Researcher: How does a binder grip exposed strands where greasy side chains lie among charged ones, covering the former without leaving the latter short of partners? That is the problem on this EF-Tu-like domain-containing protein from Blastopirellula marina.

The target is MQFTVEEVFYIQPPVDRVVLVGTITNGTVRVGDKLVVHTSAGPVDVDVDNIESIQQGDLKQASKGQQVGLTLTGIRSDQPSKGDRVTPRGGA

The starting nanobody is QVQLVESGGGLVQAGGSLRLSCAASGFSSSWYIGYWYRQAPGKEREWVAAITFGGSNTEYADSVKGRFTISRDNAKNTVYLQMNSLKPEDTAVYYCYVQSRGNYWGQGTQVTVSA

Here is the predicted structure of the unmutated complex.
Amino acid sequence: MQFTVEEVFYIQPPVDRVVLVGTITNGTVRVGDKLVVHTSAGPVDVDVDNIESIQQGDLKQASKGQQVGLTLTGIRSDQPSKGDRVTPRGGA
Amino acid sequence: QVQLVESGGGLVQAGGSLRLSCAASGFSSSWYIGYWYRQAPGKEREWVAAITFGGSNTEYADSVKGRFTISRDNAKNTVYLQMNSLKPEDTAVYYCYVQSRGNYWGQGTQVTVSA
Repeated sequence: MQFTVEEVFYIQPPVDRVVLVGTITNGTVRVGDKLVVHTSAGPVDVDVDNIESIQQGDLKQASKGQQVGLTLTGIRSDQPSKGDRVTPRGGA
Repeated sequence: QVQLVESGGGLVQAGGSLRLSCAASGFSSSWYIGYWYRQAPGKEREWVAAITFGGSNTEYADSVKGRFTISRDNAKNTVYLQMNSLKPEDTAVYYCYVQSRGNYWGQGTQVTVSA
């Protein structure tokens, strides 16, 4: 699984969530997945809370070629940048 | 060029309903977060509701929960606020706000709730 970040959003309190919009470049991501965002300051462990598609609304999973918004916990909005890669946690 | 046009405001009696619309134009996609804010005279602008890209993730200020519903129609690039059980305290100018690569505000629409 690999996802490339295209845009970073911060939804203000009380939601207080970071959303990464990007494209799945390989494999499949599922709600509840444990991932790593590879930032310029190093890797950040994240959990996938939600997956959204413009065309299909909320998804349980997304696969190669799809553009989606990943709602993540475990990361601040100032850590990721456009072009960062997202991959599975734990070397998997 | 992005433009936001609000409509649907007006005068309504307490207990009544209004539906606000915010038509967004100039976007190349629906990758934006929609918000409603309001500002009563002499008060600071306050957040009312938010909706994410897919339309099913919504959040509300405590003062409007159960009475207001935010929604969006991505085919029309329009964000809505359904306001039910209106109270005089809901009287304000209501602003559409869209967060994308930039931050965009509408000019606001007046909602007046009479006792």

Modeller: Every structure and outcome here is computed, and none is confirmed by experiment. Numbering runs sequentially along each chain, without an antibody scheme, and changes are always to the nanobody.

Researcher: Take leucine in place of Thr52 in CDR2, with glycine in place of Arg101 in CDR3. Harmful or helpful?

Modeller: Helpful, the prediction says, and both carry forward. Leu52 trades a hydrogen bond to target Glu52 for packing against target Ile11. Arg101 pairs with target Glu7 but lies near the like-charged target Lys82; glycine bonds to Glu7 through its backbone instead. The binder's Asn57 also picks up target Glu52, and its Glu59 forms a salt bridge with target Arg17. Better burial and less repulsion may both contribute.

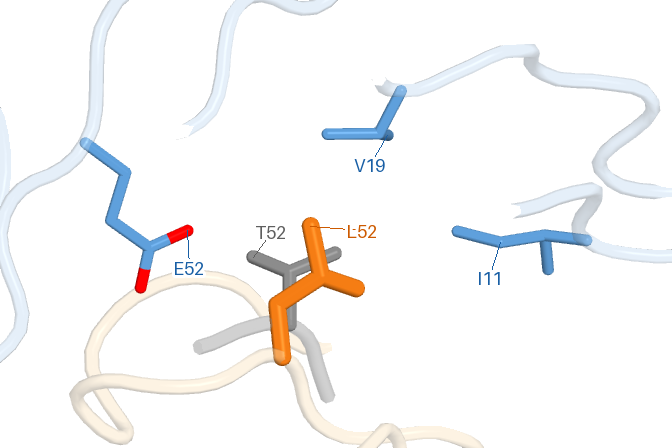
Leucine in place of Thr52 near target Ile11, Val19 and Glu52, with the old side chain gray, the new orange and target residues blue. Only one of the repeated predictions is pictured each time, with dashes for its possible hydrogen bonds; the discussion ignores those that don't recur across predictions.

Researcher: Would leucine in place of Trp31, in CDR1, be preferred over the running best?

Modeller: No, the running best is predicted to bind far better. Tryptophan spreads across target Val21, Ile54, Gln67, Val68 and Gly69 and hydrogen-bonds to Gln67. Leucine reaches only Val21 and Ile54, suggesting that greasiness cannot replace a broad ring.

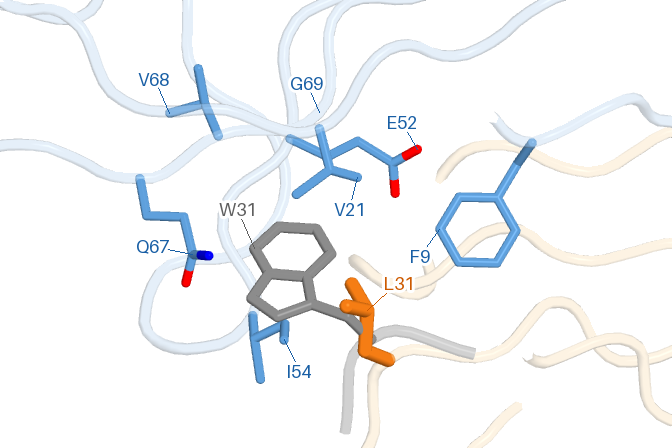
Leucine in place of Trp31, near target Val21, Ile54 and Gln67.

Researcher: Is phenylalanine in place of Trp31, with threonine in place of Leu52, favourable or unfavourable?

Modeller: Unfavourable, as modelled. Phenylalanine keeps much of the packing but has no donor for target Gln67. Threonine recovers the bond to target Glu52 while letting go of target Ile11. Either loss could matter.

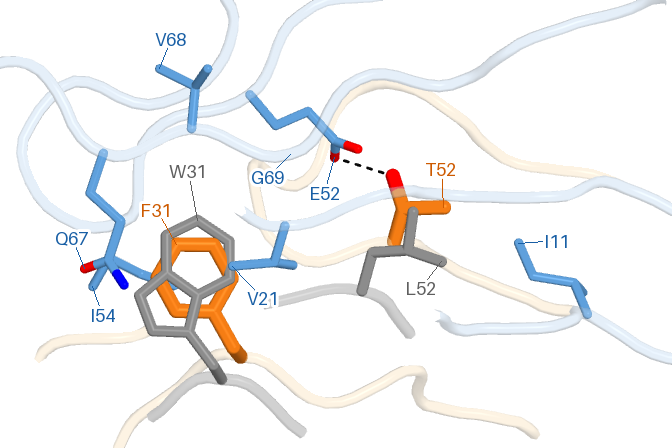
Phenylalanine in place of Trp31 and threonine in place of Leu52, near target Ile11, Glu52 and Gln67.

Researcher: Would you expect asparagine in place of Ser56, with serine in place of Asn57, to destabilise the complex?

Modeller: Yes, it is likely destabilised. Both original CDR2 residues hydrogen-bond to target Asp58, and Asn57 also reaches target Glu52. After the swap, Asn56 only grazes the target and Ser57 holds Asp58 alone, perhaps being too short to bridge the acids.

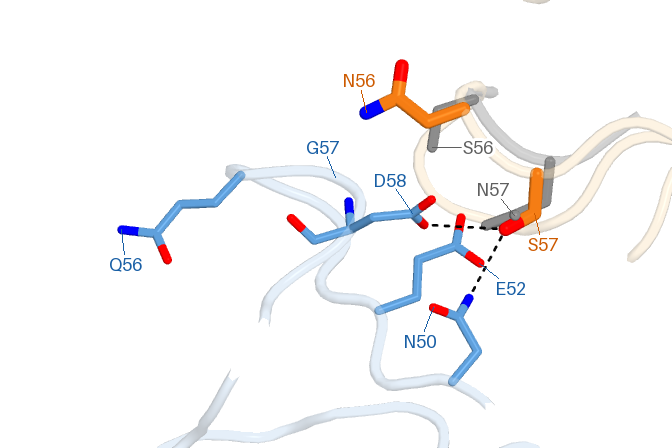
Asparagine in place of Ser56 and serine in place of Asn57, near target Glu52 and Asp58.

Researcher: With glutamate in place of Trp31 and phenylalanine in place of Leu52, does the design gain or lose affinity?

Modeller: It loses a great deal of predicted affinity. No reliable pose emerges, so the new contacts are unknown. Putting a charge where tryptophan covers target Val21 and Ile54 may be costly, and a ring might crowd target Ile11.

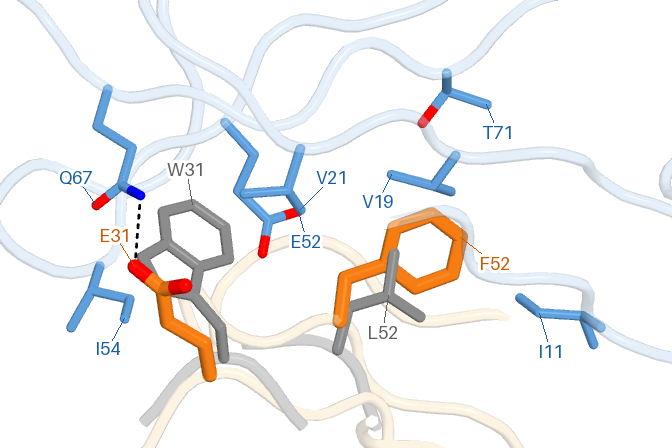
Glutamate in place of Trp31 and phenylalanine in place of Leu52, near target Ile11, Val21 and Ile54.

Researcher: Is phenylalanine in place of Trp31 harmful or helpful on its own?

Modeller: Harmful, by prediction. The ring still lies against target Val21, Ile54, Gln67 and Val68, but leaves Gly69 and loses the bond to Gln67. The binder's Phe53 picks up that glycine, apparently without compensating.

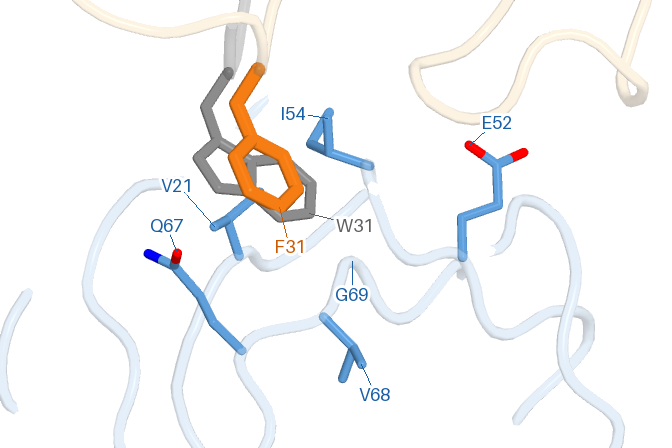
Phenylalanine in place of Trp31, near target Val21, Gln67 and Gly69.

Researcher: Would glutamine in place of Trp31, with asparagine in place of Glu59 in CDR2, be preferred?

Modeller: No, the model strongly prefers the running best and cannot place this design with confidence. Glutamine can donate a hydrogen bond but lacks tryptophan's broad face. Asparagine removes the charge that pairs with target Arg17, from a side chain that also rests on target Val15. Their effects cannot be separated.

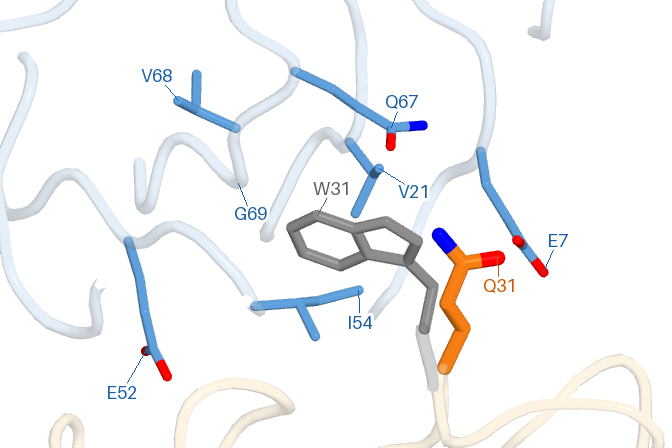
Glutamine in place of Trp31, near target Val21, Ile54 and Gln67.

Researcher: Is phenylalanine in place of Tyr35, in CDR1, favourable or unfavourable?

Modeller: Favourable in the prediction, so it joins the running best. Both rings pack against target Ile11, and elsewhere the binder's Ser56 loses its bond to target Asp58, so the contacts do not explain the gain. Possibly the hydroxyl costs more to strip of water than it earns here.

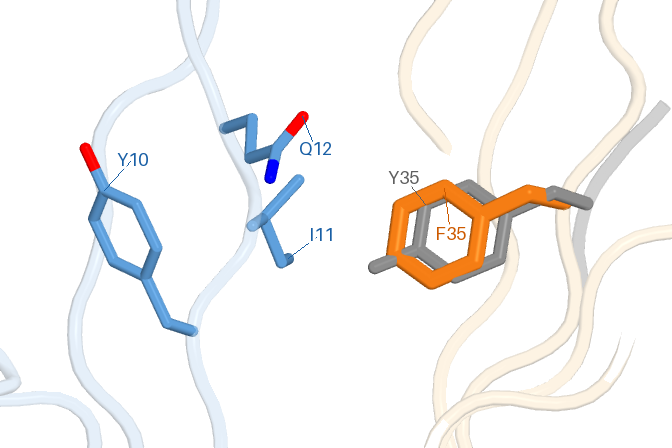
Phenylalanine in place of Tyr35, near target Tyr10, Ile11 and Gln12.

Researcher: Would you expect arginine in place of Ser56 to destabilise the complex?

Modeller: No, stability likely stays about the same, and serine is kept. Serine now only skims target Glu52 and Asp58. Arginine leans on target Gly57 without pairing with either acid, so nearby opposite charge seems to be no guarantee of benefit.

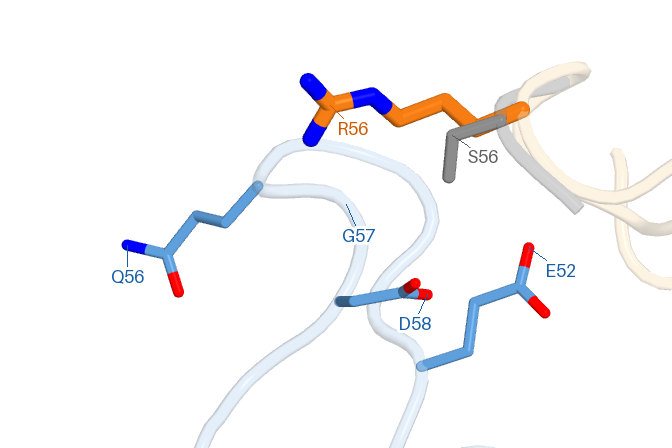
Arginine in place of Ser56, near target Glu52, Gly57 and Asp58.

Researcher: Does tyrosine in place of Phe35, with glutamate in place of Gln99 in CDR3, gain or lose affinity?

Modeller: It loses heavily, as computed. Tyrosine leaves target Ile11 and bonds to the backbone of target Tyr10 and Gln12. Glutamate keeps glutamine's packing on target Phe9 and Tyr10 and a bond to the Tyr10 backbone. The contacts hardly explain such a drop, though partly burying a charge might.

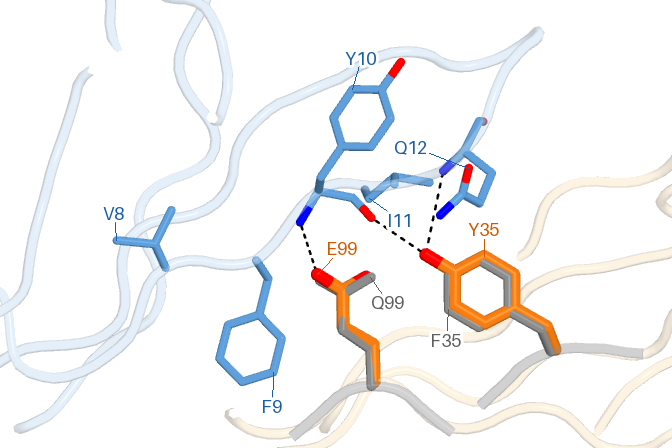
Tyrosine in place of Phe35 and glutamate in place of Gln99, near target Phe9, Tyr10, Ile11 and Gln12.

Researcher: Is asparagine in place of Ile33 in CDR1, with leucine in place of Gln99, harmful or helpful?

Modeller: Very harmful, according to the model, which finds no trustworthy arrangement. Ile33 covers target Phe9 and Ile11, a greasy surface that probably suits an amide poorly. Leucine's side chain cannot reproduce glutamine's bond to the target Tyr10 backbone. Either could be responsible.

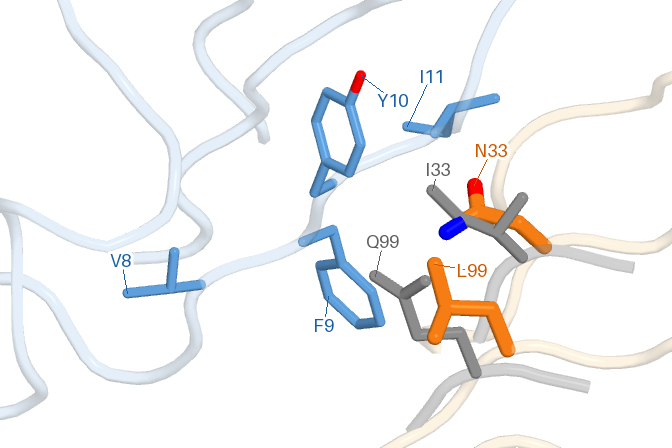
Asparagine in place of Ile33 and leucine in place of Gln99, near target Phe9, Tyr10 and Ile11.

Researcher: Would valine in place of Gln99, with lysine in place of its neighbour Ser100, be preferred?

Modeller: No, the running best is expected to bind much better. Lysine forms a salt bridge with target Glu7, which serine only brushes. But the short valine scarcely reaches target Phe9 and Tyr10 and loses the backbone bond. The new ion pair apparently cannot rescue this combination.

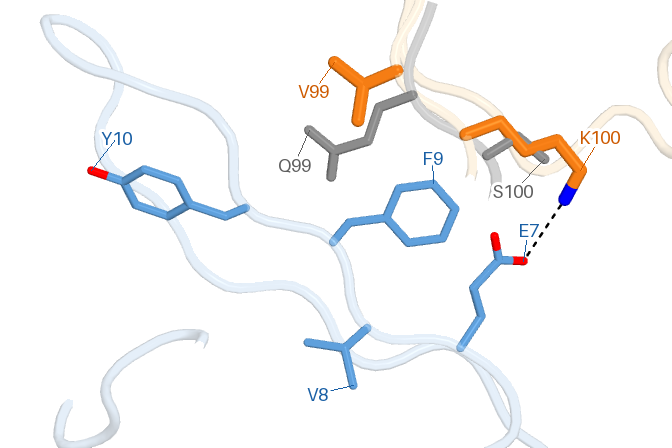
Valine in place of Gln99 and lysine in place of Ser100, near target Glu7, Phe9 and Tyr10.

Researcher: Is threonine in place of Phe53 in CDR2, with threonine in place of Gly101, favourable or unfavourable?

Modeller: Strongly unfavourable by prediction, with the pose left uncertain. Phe53 lies against target Phe9, Val19, Val21, Glu52 and Ile54, a span threonine is probably too small to fill. A branched residue at 101 might also disturb the backbone bond to target Glu7.

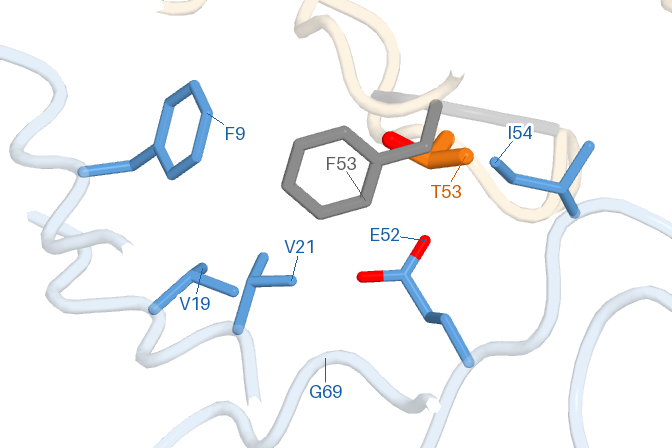
Threonine in place of Phe53, near target Phe9, Val19, Val21 and Ile54.

Researcher: Would you expect isoleucine in place of Trp31 to destabilise the complex?

Modeller: Yes, probably severely. Of all the surface tryptophan covers, isoleucine merely grazes target Ile54, and the binder's Phe53 comes off target Phe9. As with leucine, a compact aliphatic group seems to lack the reach.

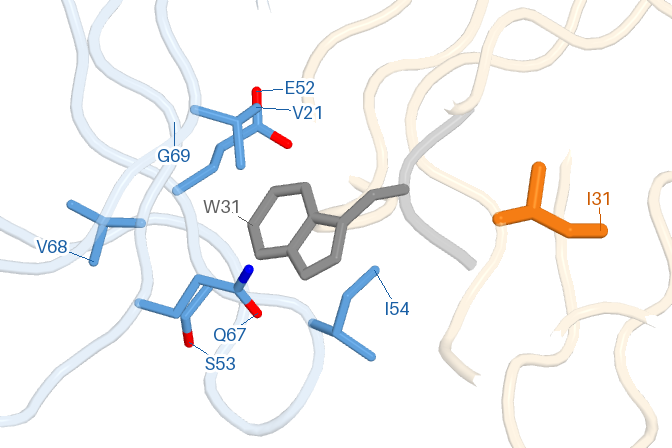
Isoleucine in place of Trp31, near target Val21, Ile54 and Gln67.

Researcher: With Phe35 now present, does phenylalanine in place of Trp31 gain or lose affinity?

Modeller: It loses predicted affinity, this time by a large margin. Again the contact with target Gly69 and the bond to target Gln67 disappear, although the binder's Ser56 regains target Asp58. The contacts do not show why the penalty is greater here.

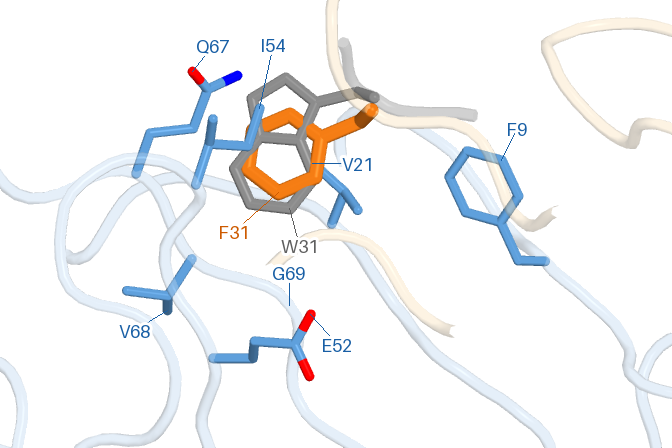
Phenylalanine in place of Trp31, near target Ile54, Gln67 and Gly69.

Researcher: Is serine in place of Trp31, with tyrosine in place of Phe53, harmful or helpful?

Modeller: Badly harmful, the calculation suggests, and it settles on no dependable pose. Both original rings cover target Val21 and Ile54. Serine removes one, while tyrosine adds a hydroxyl to the other. Given the earlier results at 31, serine alone could account for this.

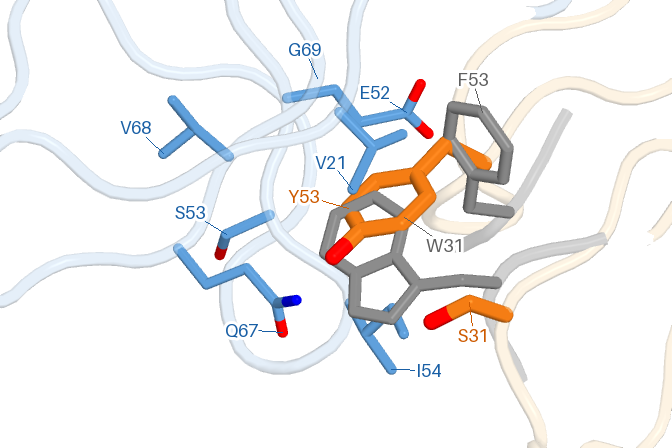
Serine in place of Trp31 and tyrosine in place of Phe53, near target Val21, Ile54 and Gln67.

Researcher: Would glutamate in place of Gln99, by itself, be preferred over the running best?

Modeller: No, the running best is predicted to bind far better. Glutamate hardly meets target Phe9 and Tyr10 and loses the backbone bond. The binder's Gly101 also releases target Glu7, and its Phe53 leaves target Glu52 and Ile54. An acid lacks the amide's donor and may be repelled by Glu7. This change could suffice to explain the earlier loss alongside Tyr35.

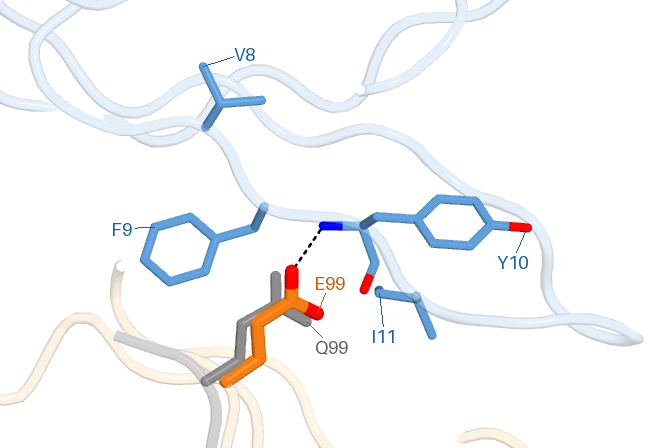
Glutamate in place of Gln99, near target Val8, Phe9 and Tyr10.

Researcher: Is leucine in place of Ser30 in CDR1, with glycine in place of Ser100, favourable or unfavourable?

Modeller: Favourable, as computed, and both carry forward. The partners are unchanged: position 30 packs against target Ile54, and position 100 only skirts target Glu7 and Phe9. Leucine may cover the isoleucine more fully, or glycine may ease the loop, but neither change is isolated.

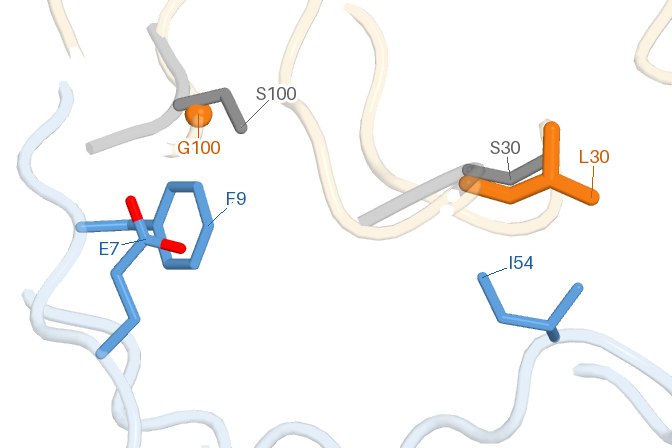
Leucine in place of Ser30 and glycine in place of Ser100, near target Glu7, Phe9 and Ile54.

Researcher: Would you expect lysine in place of Trp31, with tyrosine in place of Phe53, to destabilise the complex?

Modeller: Yes, the predicted loss is large, and no convincing pose remains. Lysine offers length and a donor, but brings charge and no flat face to target Val21 and Ile54. Tyrosine at 53 appears only alongside the loss of Trp31, so its own effect is unknown.

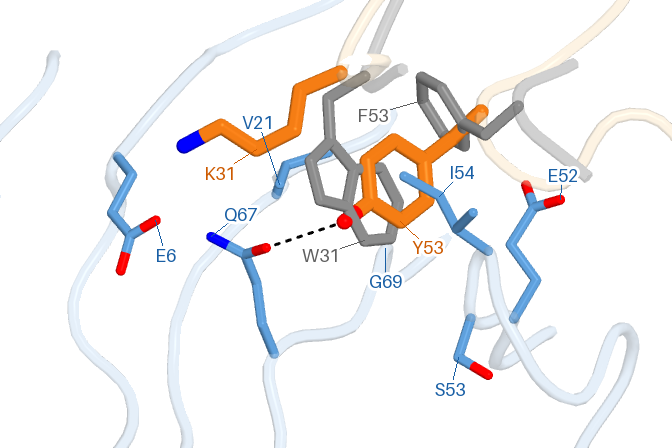
Lysine in place of Trp31 and tyrosine in place of Phe53, near target Val21, Ile54 and Gln67.

Researcher: Which design is best overall?

Modeller: The one carrying Leu30, Phe35, Leu52, Gly100 and Gly101. It is predicted to bind far better than the start, with a confidently modelled interface.

Its sequence is QVQLVESGGGLVQAGGSLRLSCAASGFSSLWYIGFWYRQAPGKEREWVAAILFGGSNTEYADSVKGRFTISRDNAKNTVYLQMNSLKPEDTAVYYCYVQGGGNYWGQGTQVTVSA

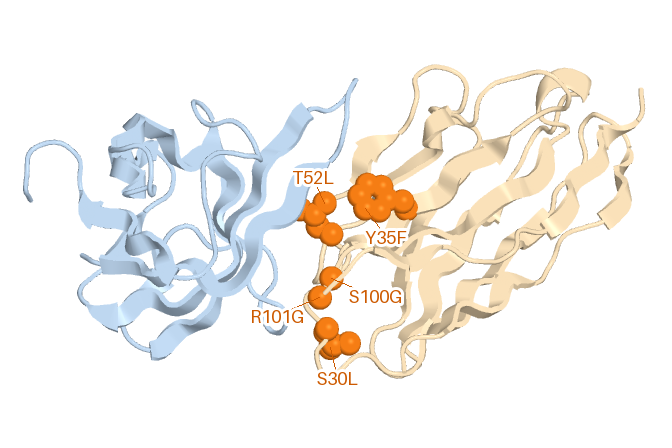
The whole final complex, with the target pale blue, the binder pale orange and side chains that differ from the start as orange spheres.

Researcher: So what does this target want from a binder?

Modeller: The predictions favour broad nonpolar cover edged with well-placed hydrogen bonds. The clearest preferences are tryptophan at binder position 31, spanning target Val21 and Ile54 while bonding to Gln67, and neutral glutamine at 99, reaching the target Tyr10 backbone. Phenylalanine is favoured over tyrosine at 35, against target Ile11.

With less certainty, because they change only in pairs, the predictions favour the binder's Phe53 over target Phe9, Val19 and Val21, its Ile33 and Leu52 around target Ile11, and its Leu30 on target Ile54. The same caution applies to its Asn57 between target Glu52 and Asp58, its Glu59 opposite target Arg17, and its glycines at 100 and 101. Position 56 looks more tolerant.

They argue against smaller or charged residues at 31, an acid at 99, and giving up packing or a backbone bond in exchange for a peripheral salt bridge.